The target is the flagellar protein FliT from Desulfovibrionaceae.

Target sequence: MDARRKTLNEVLEMGRRELKHLLAGDVMEAEELARERCDKAQQVLSGLDKESVQALEGELRAFDSLQRDLTAEASLLKDRVRDELTNLRKQSKRLAGYKVGAGFTKSGFNRSRFVSRTG

Starting nanobody, numbered sequentially rather than by an antibody scheme: QVKLEESGGGLVQAGGSLRLSCAASERSLSNFPMAWFRQAPGAEREFVAVISGDGGSTYYADSVKGRFTISRDNAKVTVYLQMNNLKREDTAVYFCAVGPRYFGDFGPEYAYYWGQGTQVTVSS

Computed backbone of the complex, before any changes:
């Protein structure tokens, strides 16, 4: 019981550190912590009996709350990274067109942009 | 990295008022609930008030309901605690905390990050 409580509190602390990394955009650090935390969480959560669940209710509810926030923040970070990659692909495509020999001087200037759009 | 800074504490006479502020260093914390806890000498840290990330929901401990008001600034990651009609039993170190978006009871074990605390002393 006390060993499981100690381990669960360690998992919670790892999760709070993971959250800090997710909020800062530290993808690699967050992923490493998530892997270690998941392994440790699986160890403490596997084989819980009814008495252990009741005794650890507070910690388990805190774990659930933290896990939901970690999942949400990881999803937001993943979306930001996807958007950045999409933008880089667009820039690479423009530069590739720019590097085409005859088209090197065609970069960037689009005179059709002077067609006004009423809003 | 994540840093919470409380301010506005001090000495005040019973019946008086104080306004506490807590500023978070990370903009991305703006959508997380923020709470005030307090700890009197020799006592455990106790919940005072919490406000949701969007500011739409607030909850208060029974001992402060009607006297304290928690609020937040939509343009800043800053939470306030307006404390009116202060009593001697309100004397404590007041701590700001960031907590989960999904919670029922907000005990101190749920908090993700804590501030350093600011002293409030209520004299007779």
């Amino acid at each position: 019981m006390d060993a499981r409580r100690k381990t669960l509190n360690e998992v919670l602390e790892m999760g709070r550190r993971e959250l800090k990394h997710l909020l800062a955009g530290d993808v690699m650090e967050a992923e490493e912590l998530a892997r270690e935390r998941c392994d440790k969480a699986q160890q403490v959560l596997s084989g819980l009996d009814k008495e252990s669940v009741q005794a650890l209710e507070g910690e388990l509810r805190a774990f659930d709350s933290l896990q939901r926030d970690l999942t949400a923040e990881a999803s937001l970070l993943k979306d930001r990274v996807r958007d950045e990659l999409t933008n880089l692909r667009k820039q690479s495509k423009r530069l590739a067109g720019y590097k085409v020999g005859a088209g090197f001087t065609k970069s960037g200037f689009n005179r059709s942009r002077f067609v006004s759009r009423t809003g | 990295q994540v840093k919470l800074e409380e301010s506005g504490g001090g000495l005040v006479q019973a019946g008086g008022s104080l306004r506490l502020s807590c500023a978070a260093s990370e903009r991305s914390l703006s959508n997380f609930p923020m709470a005030w806890f307090r700890q009197a000498p020799g006592a455990e840290r106790e919940f005072v008030a919490v406000i949701s990330g969007d500011g739409g929901s607030t909850y208060y401990a029974d001992s402060v309901k009607g006297r304290f008001t928690i609020s937040r600034d939509n343009a800043k990651v800053t939470v306030y605690l307006q404390m009116n009609n202060l009593k001697r039993e309100d004397t404590a170190v007041y701590f700001c905390a960031v907590g989960p978006r999904y919670f029922g009871d907000f005990g101190p074990e749920y908090a993700y990050y804590w501030g350093q605390g600011t002293q409030v002393t209520v004299s007779s």

All structures and binding effects described here come from computation, not from measurement.

In which direction does binding to FliT move for the Asn31Arg + Phe32Tyr + Tyr110Phe mutant?

Prediction: Upward, and this mutant becomes the running best. In CDR1, Asn31 has no lasting contact, whereas Arg31 forms a salt bridge with target Glu73 and rests against Leu76. Tyr32 keeps the packing on target Asp69 and Glu73, gives up Leu19 and Leu23, and adds a hydrogen bond to Glu73. In CDR3, Phe110 retains target Arg61 and Ala62 and also reaches Ser65. A positive charge and a hydroxyl plausibly suit the acidic Glu73, but no single edit can take the credit.

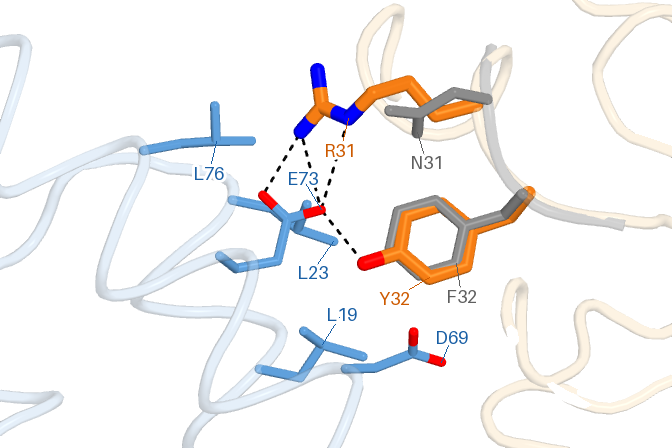
Phe32Tyr and Asn31Arg near target Leu19, Leu23, Asp69, Glu73 and Leu76, with old side chains gray, new ones orange and target residues blue. Only one of the repeated predictions is pictured each time, with dashes for its possible hydrogen bonds; the description keeps to bonds found in a majority of the models.

True or false: would the Tyr32His mutant outperform the running best in binding FliT?

Prediction: False, it would fall far short. Tyr32 lies against target Asp69 and Glu73 and hydrogen-bonds to the latter. With histidine, the binder cannot be placed reliably, so its new contacts are unknown. The shorter side chain may be unable to supply the same reach and packing.

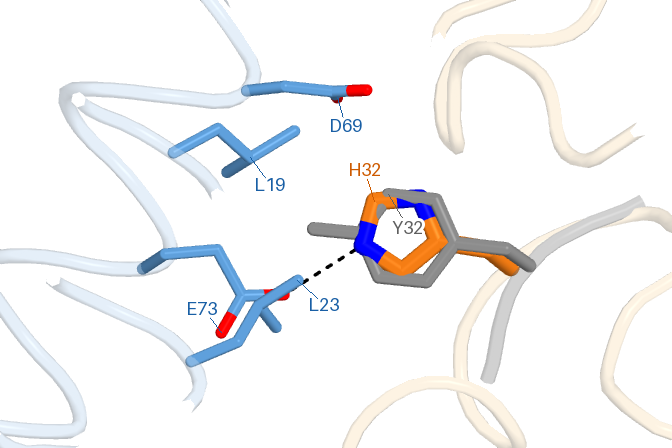
Tyr32His beside target Leu19, Leu23, Asp69 and Glu73.

What happens to binding when the nanobody carries Tyr113Asp?

Prediction: It probably deteriorates. Tyr113, in CDR3, hydrogen-bonds to the backbone of target Arg16 and Lys20 and leans on Leu19. Aspartate trades these for packing and a salt bridge with Lys20, while binder Glu109 gains a backbone hydrogen bond to target Arg16. The new charge pair apparently cannot replace what the ring and its hydroxyl provide.

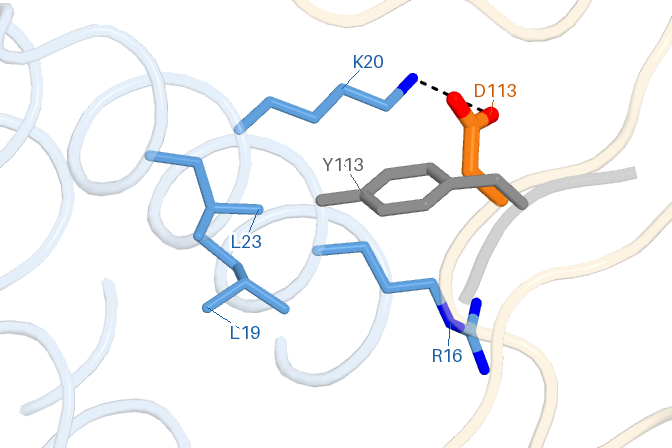
Tyr113Asp beside target Arg16, Leu19, Lys20 and Leu23.

Would the Pro33Ser mutant bind FliT less well than the running best?

Prediction: No, it would bind better, and Ser33 is carried forward. Neither residue at this CDR1 position keeps a contact with the target. Elsewhere, binder Glu109 gains a backbone hydrogen bond to target Arg16 and packing against Ala62, while binder Tyr102 loses its packing on target Asp69. Removing proline may let the backbone settle differently, but the contacts offer no direct explanation.

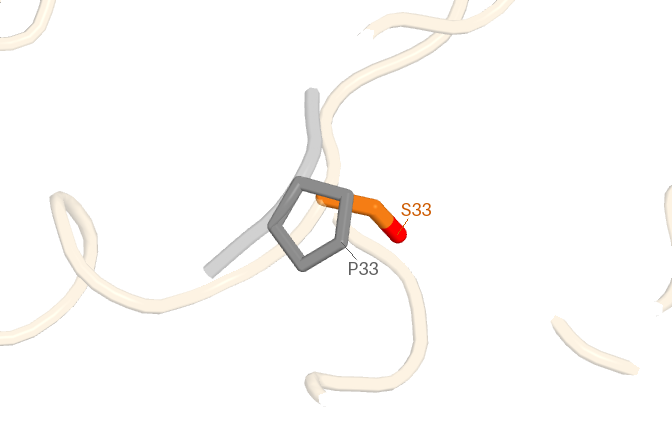
Pro33Ser, with no target residue near enough to be drawn.

Can Gly104Thr be regarded as beneficial for engaging FliT?

Prediction: No, it makes little difference, and glycine stays. Gly104, in CDR3, has no persistent target contact, and threonine only grazes target Arg61 and Ser65. Binder Tyr32 also picks up packing on target Leu19, without evident benefit. The added side chain seems too peripheral to matter.

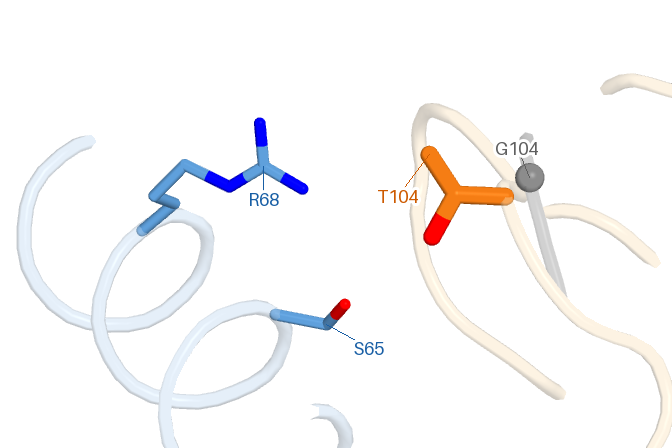
Gly104Thr near target Ser65 and Arg68.

Which way, if any, does binding shift for the Ala111Gly mutant?

Prediction: Downward, binding weakens. Ala111, in CDR3, makes a backbone hydrogen bond to target Arg16, which glycine merely brushes. Binder Glu109 exchanges its own backbone bond to Arg16 for a salt bridge and leaves target Ala62. Binder Phe110 loses target Arg61, while binder Gln1 gains contact with target Lys20. Since glycine has the same backbone bonding groups, the likely cause is extra flexibility that unsettles this stretch of the loop.

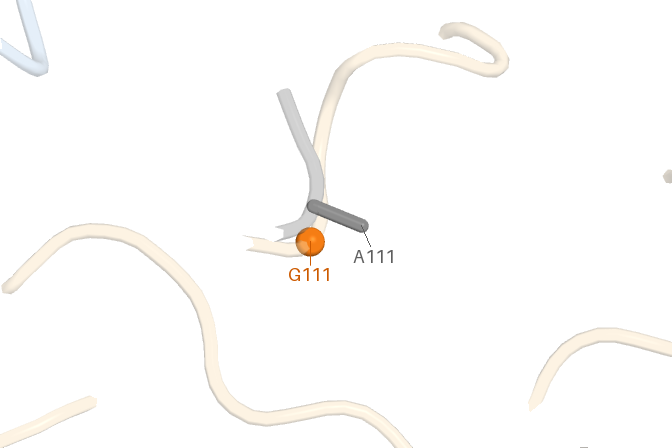
Ala111Gly, with no target residue close enough to appear.

True or false: would the Arg31Ile + Asp105Lys + Phe110His mutant bind FliT better than the running best?

Prediction: False, it would underperform. Two salt bridges disappear, one from Arg31 to target Glu73 and one from Asp105 in CDR3 to target Arg61, and neither replacement finds a stable partner. His110 keeps target Ala62 but loses the packing that phenylalanine has on Arg61 and Ser65. Poorer charge matching and thinner packing could both contribute, and their shares cannot be separated.

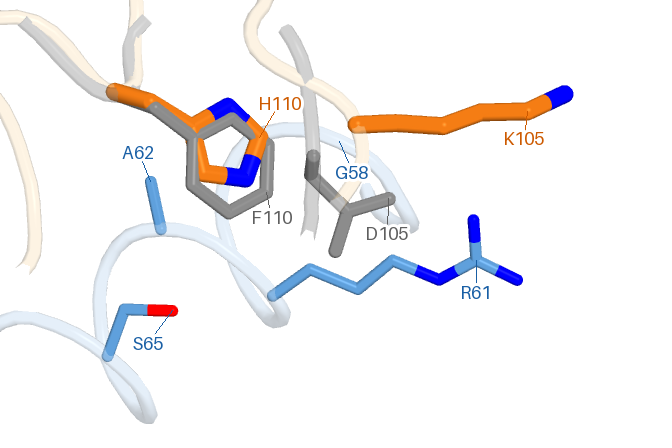
Phe110His and Asp105Lys near target Gly58, Arg61, Ala62 and Ser65.

What becomes of binding when the nanobody carries Glu109Ile?

Prediction: It probably improves, and Ile109 joins the running best. Glutamate at this CDR3 position makes a backbone hydrogen bond to target Arg16 and touches Ala62. Isoleucine preserves both and adds packing against target Leu12 and Glu59. A branched, nonpolar side chain plausibly fits this patch better, and it avoids putting a negative charge near Glu59.

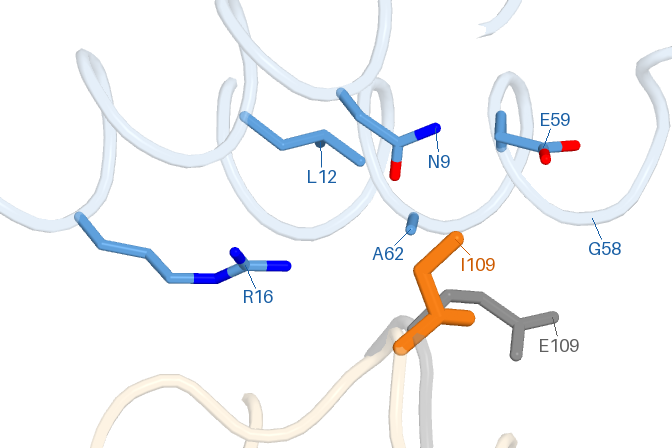
Glu109Ile among target Asn9, Leu12, Arg16, Gly58, Glu59 and Ala62.

With Ile109 in place, would the Gly104Thr mutant bind less well than the running best?

Prediction: No, about as well, and glycine is again retained. Threonine makes only a glancing contact with target Arg61, where glycine has nothing lasting. The same answer on two backgrounds suggests that this position has room for threonine but offers it little to hold.

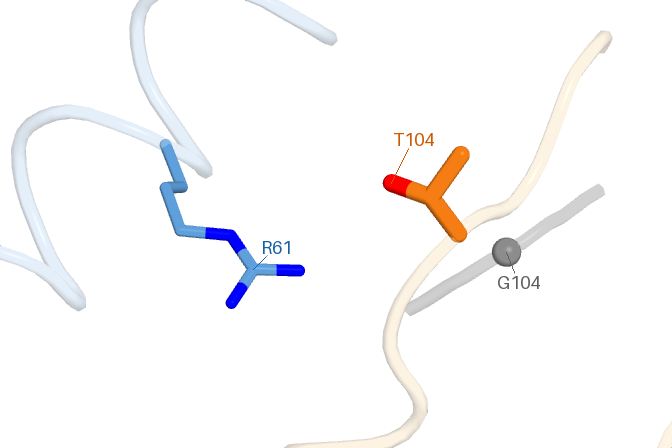
Gly104Thr near target Arg61.

Does Tyr113Ser count as beneficial for engaging FliT?

Prediction: No, it is strongly detrimental. In the running best, Tyr113 packs along target Arg16, Leu19 and Lys20 and hydrogen-bonds to the backbone of Arg16 and Lys20. Serine sustains none of this. It still has a hydroxyl, but presumably that group is useful only when a ring carries it out to the target helix.

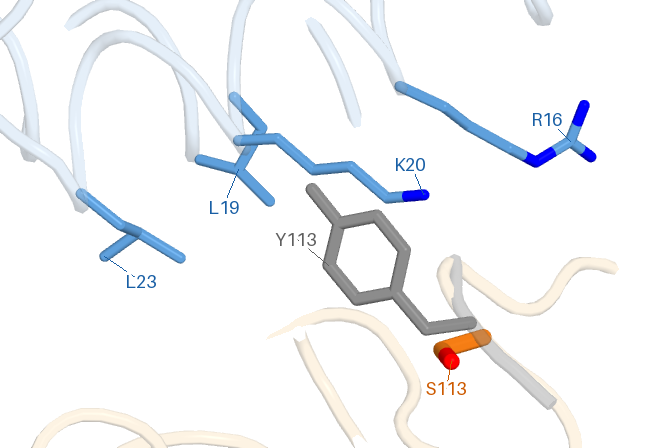
Tyr113Ser beside target Arg16, Leu19, Lys20 and Leu23.

In which direction does binding move for the Leu29Phe + Pro100Asn + Tyr112Asn mutant?

Prediction: Sharply downward. Before the edits, Leu29 in CDR1 just skims target Leu23, and Pro100 in CDR3 rests on target Ser65. Tyr112, also in CDR3, packs against target Arg16, Leu19, Leu66 and Asp69, and hydrogen-bonds to Asp69 and the backbone of Ser65. The mutant has no trustworthy bound arrangement. Losing so well connected a tyrosine is the natural suspect, although the other edits may share the blame.

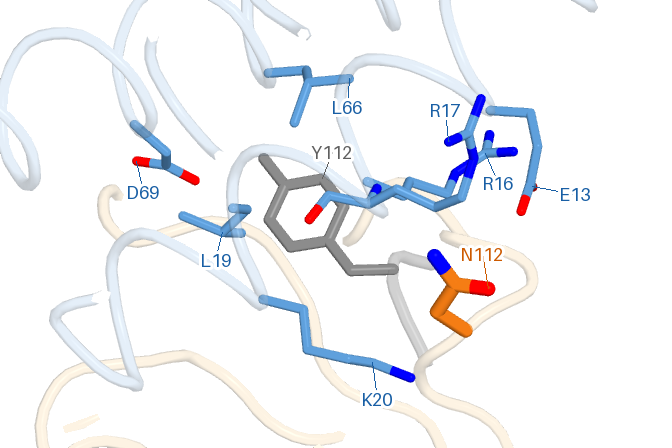
Tyr112Asn, overlaid on the earlier design's pose, near target Arg16, Leu19, Lys20, Leu66 and Asp69.

True or false: would the Ser28Gly + Tyr102Phe + Tyr113Lys mutant outdo the running best in binding FliT?

Prediction: False, it would do far worse, and its placement on the target is uncertain. Ser28 in CDR1 hardly reaches target Leu23, and Tyr102 in CDR3 has no firm contact at this stage. Tyr113, however, holds target Arg16, Leu19 and Lys20. Its removal could explain the drop, in line with the aspartate and serine mutants, but lysine is not tested alone.

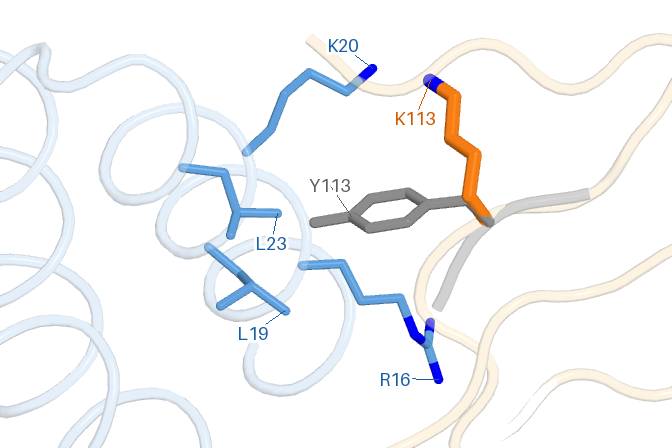
Tyr113Lys, overlaid on the earlier design's pose, beside target Arg16, Leu19, Lys20 and Leu23.

What happens to binding when the nanobody carries Ile109Val?

Prediction: It probably stays level, and isoleucine is kept. Valine maintains the backbone hydrogen bond to target Arg16 and the packing on Glu59 and Ala62, but no longer reaches Leu12. That contact therefore looks dispensable, at least when the side chain remains branched and nonpolar.

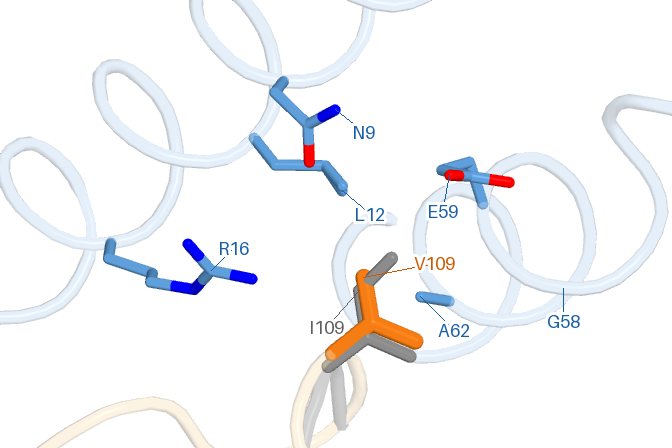
Ile109Val among target Asn9, Leu12, Arg16, Gly58, Glu59 and Ala62.

Would the Tyr113Arg mutant bind FliT less well than the running best?

Prediction: Yes, much less well. Tyrosine's packing and its hydrogen bonds to the target backbone give way to faint contacts with target Lys20 and Leu23. The binder's framework residue Val2 also loses its hold on Lys20. A positive charge may be unwelcome near target Arg16 and Lys20, but acidic and neutral replacements suffer too, so the missing tyrosine is the likelier common cause.

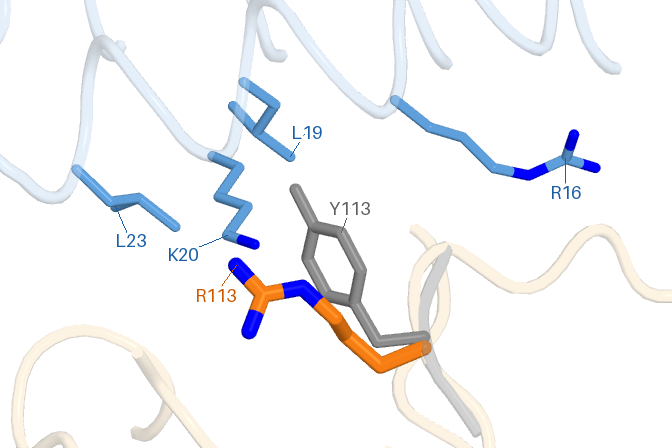
Tyr113Arg beside target Arg16, Leu19, Lys20 and Leu23.

Can Arg101Tyr be considered beneficial for engaging FliT?

Prediction: No, it is highly detrimental. Arg101, in CDR3, lies against target Asp69 and makes a backbone hydrogen bond to it. With tyrosine, no dependable complex emerges from which to read contacts. A flexible, positive side chain may suit this acidic area better than a bulky ring does.

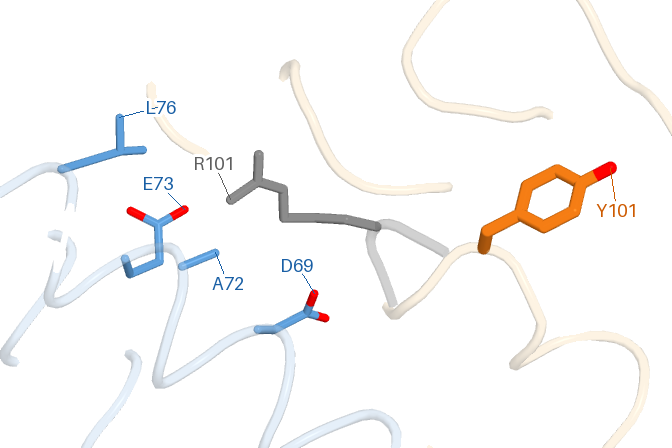
Arg101Tyr, overlaid on the earlier design's pose, near target Asp69, Ala72, Glu73 and Leu76.

Which way, if any, does binding shift for the Ile109Met mutant?

Prediction: Downward, binding deteriorates. Methionine keeps the backbone hydrogen bond to target Arg16 and the packing on Glu59 and Ala62, and swaps Leu12 for Gly58. Valine loses Leu12 without penalty, so that loss alone is a poor explanation. Isoleucine and valine both branch next to the backbone and may steady the loop better than the flexible methionine or glutamate.

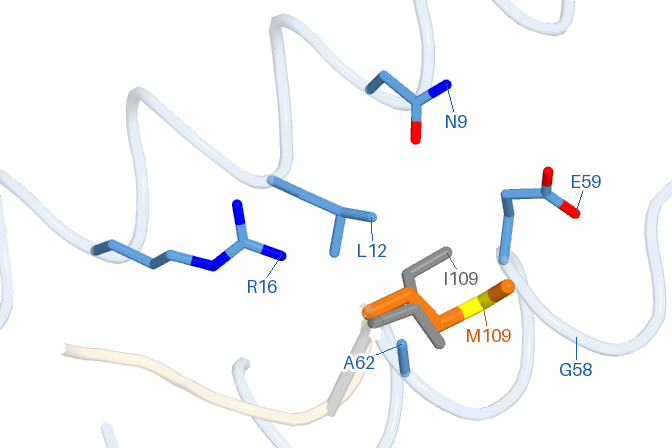
Ile109Met among target Asn9, Leu12, Arg16, Gly58, Glu59 and Ala62.

The best design overall carries Asn31Arg + Phe32Tyr + Pro33Ser + Glu109Ile + Tyr110Phe. It is predicted to bind far better than the starting nanobody, and its interface is modelled with confidence.

Final sequence: QVKLEESGGGLVQAGGSLRLSCAASERSLSRYSMAWFRQAPGAEREFVAVISGDGGSTYYADSVKGRFTISRDNAKVTVYLQMNNLKREDTAVYFCAVGPRYFGDFGPIFAYYWGQGTQVTVSS

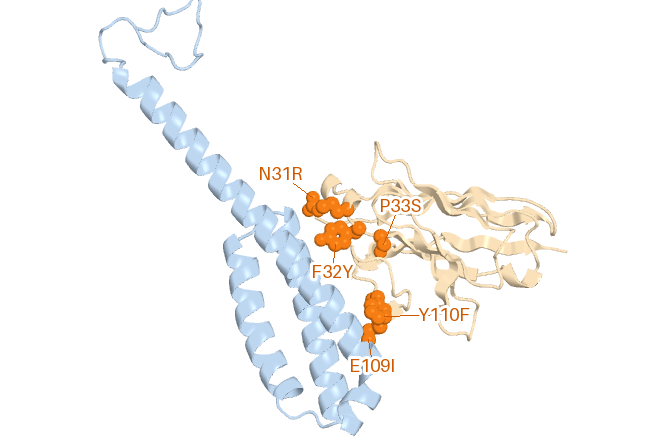
The whole final complex, with FliT pale blue, the nanobody pale orange and the side chains that differ from the start as orange spheres.

What, then, does this helical face of FliT want from a binder? The predictions favor an interface carried mainly by CDR3, with Tyr112 and Tyr113 combining ring packing around target Arg16 and Leu19 with hydrogen bonds. Just before them, they favor a branched, nonpolar isoleucine or valine at 109 and alanine over glycine at 111, both positions making backbone hydrogen bonds to target Arg16. Binder Phe110 and Asp105 meet target Arg61 with packing and an opposite charge, though neither is tested alone.

Toward the acidic target residues Asp69 and Glu73, the predictions favor positive or hydrogen-bonding side chains: Arg101, Tyr32 and, on evidence from combined edits only, Arg31. They also prefer serine to proline at binder position 33, despite its lack of direct contact. They argue against replacing Tyr113 with a small or charged residue, putting histidine at 32 or tyrosine at 101, and introducing methionine at 109 or glycine at 111.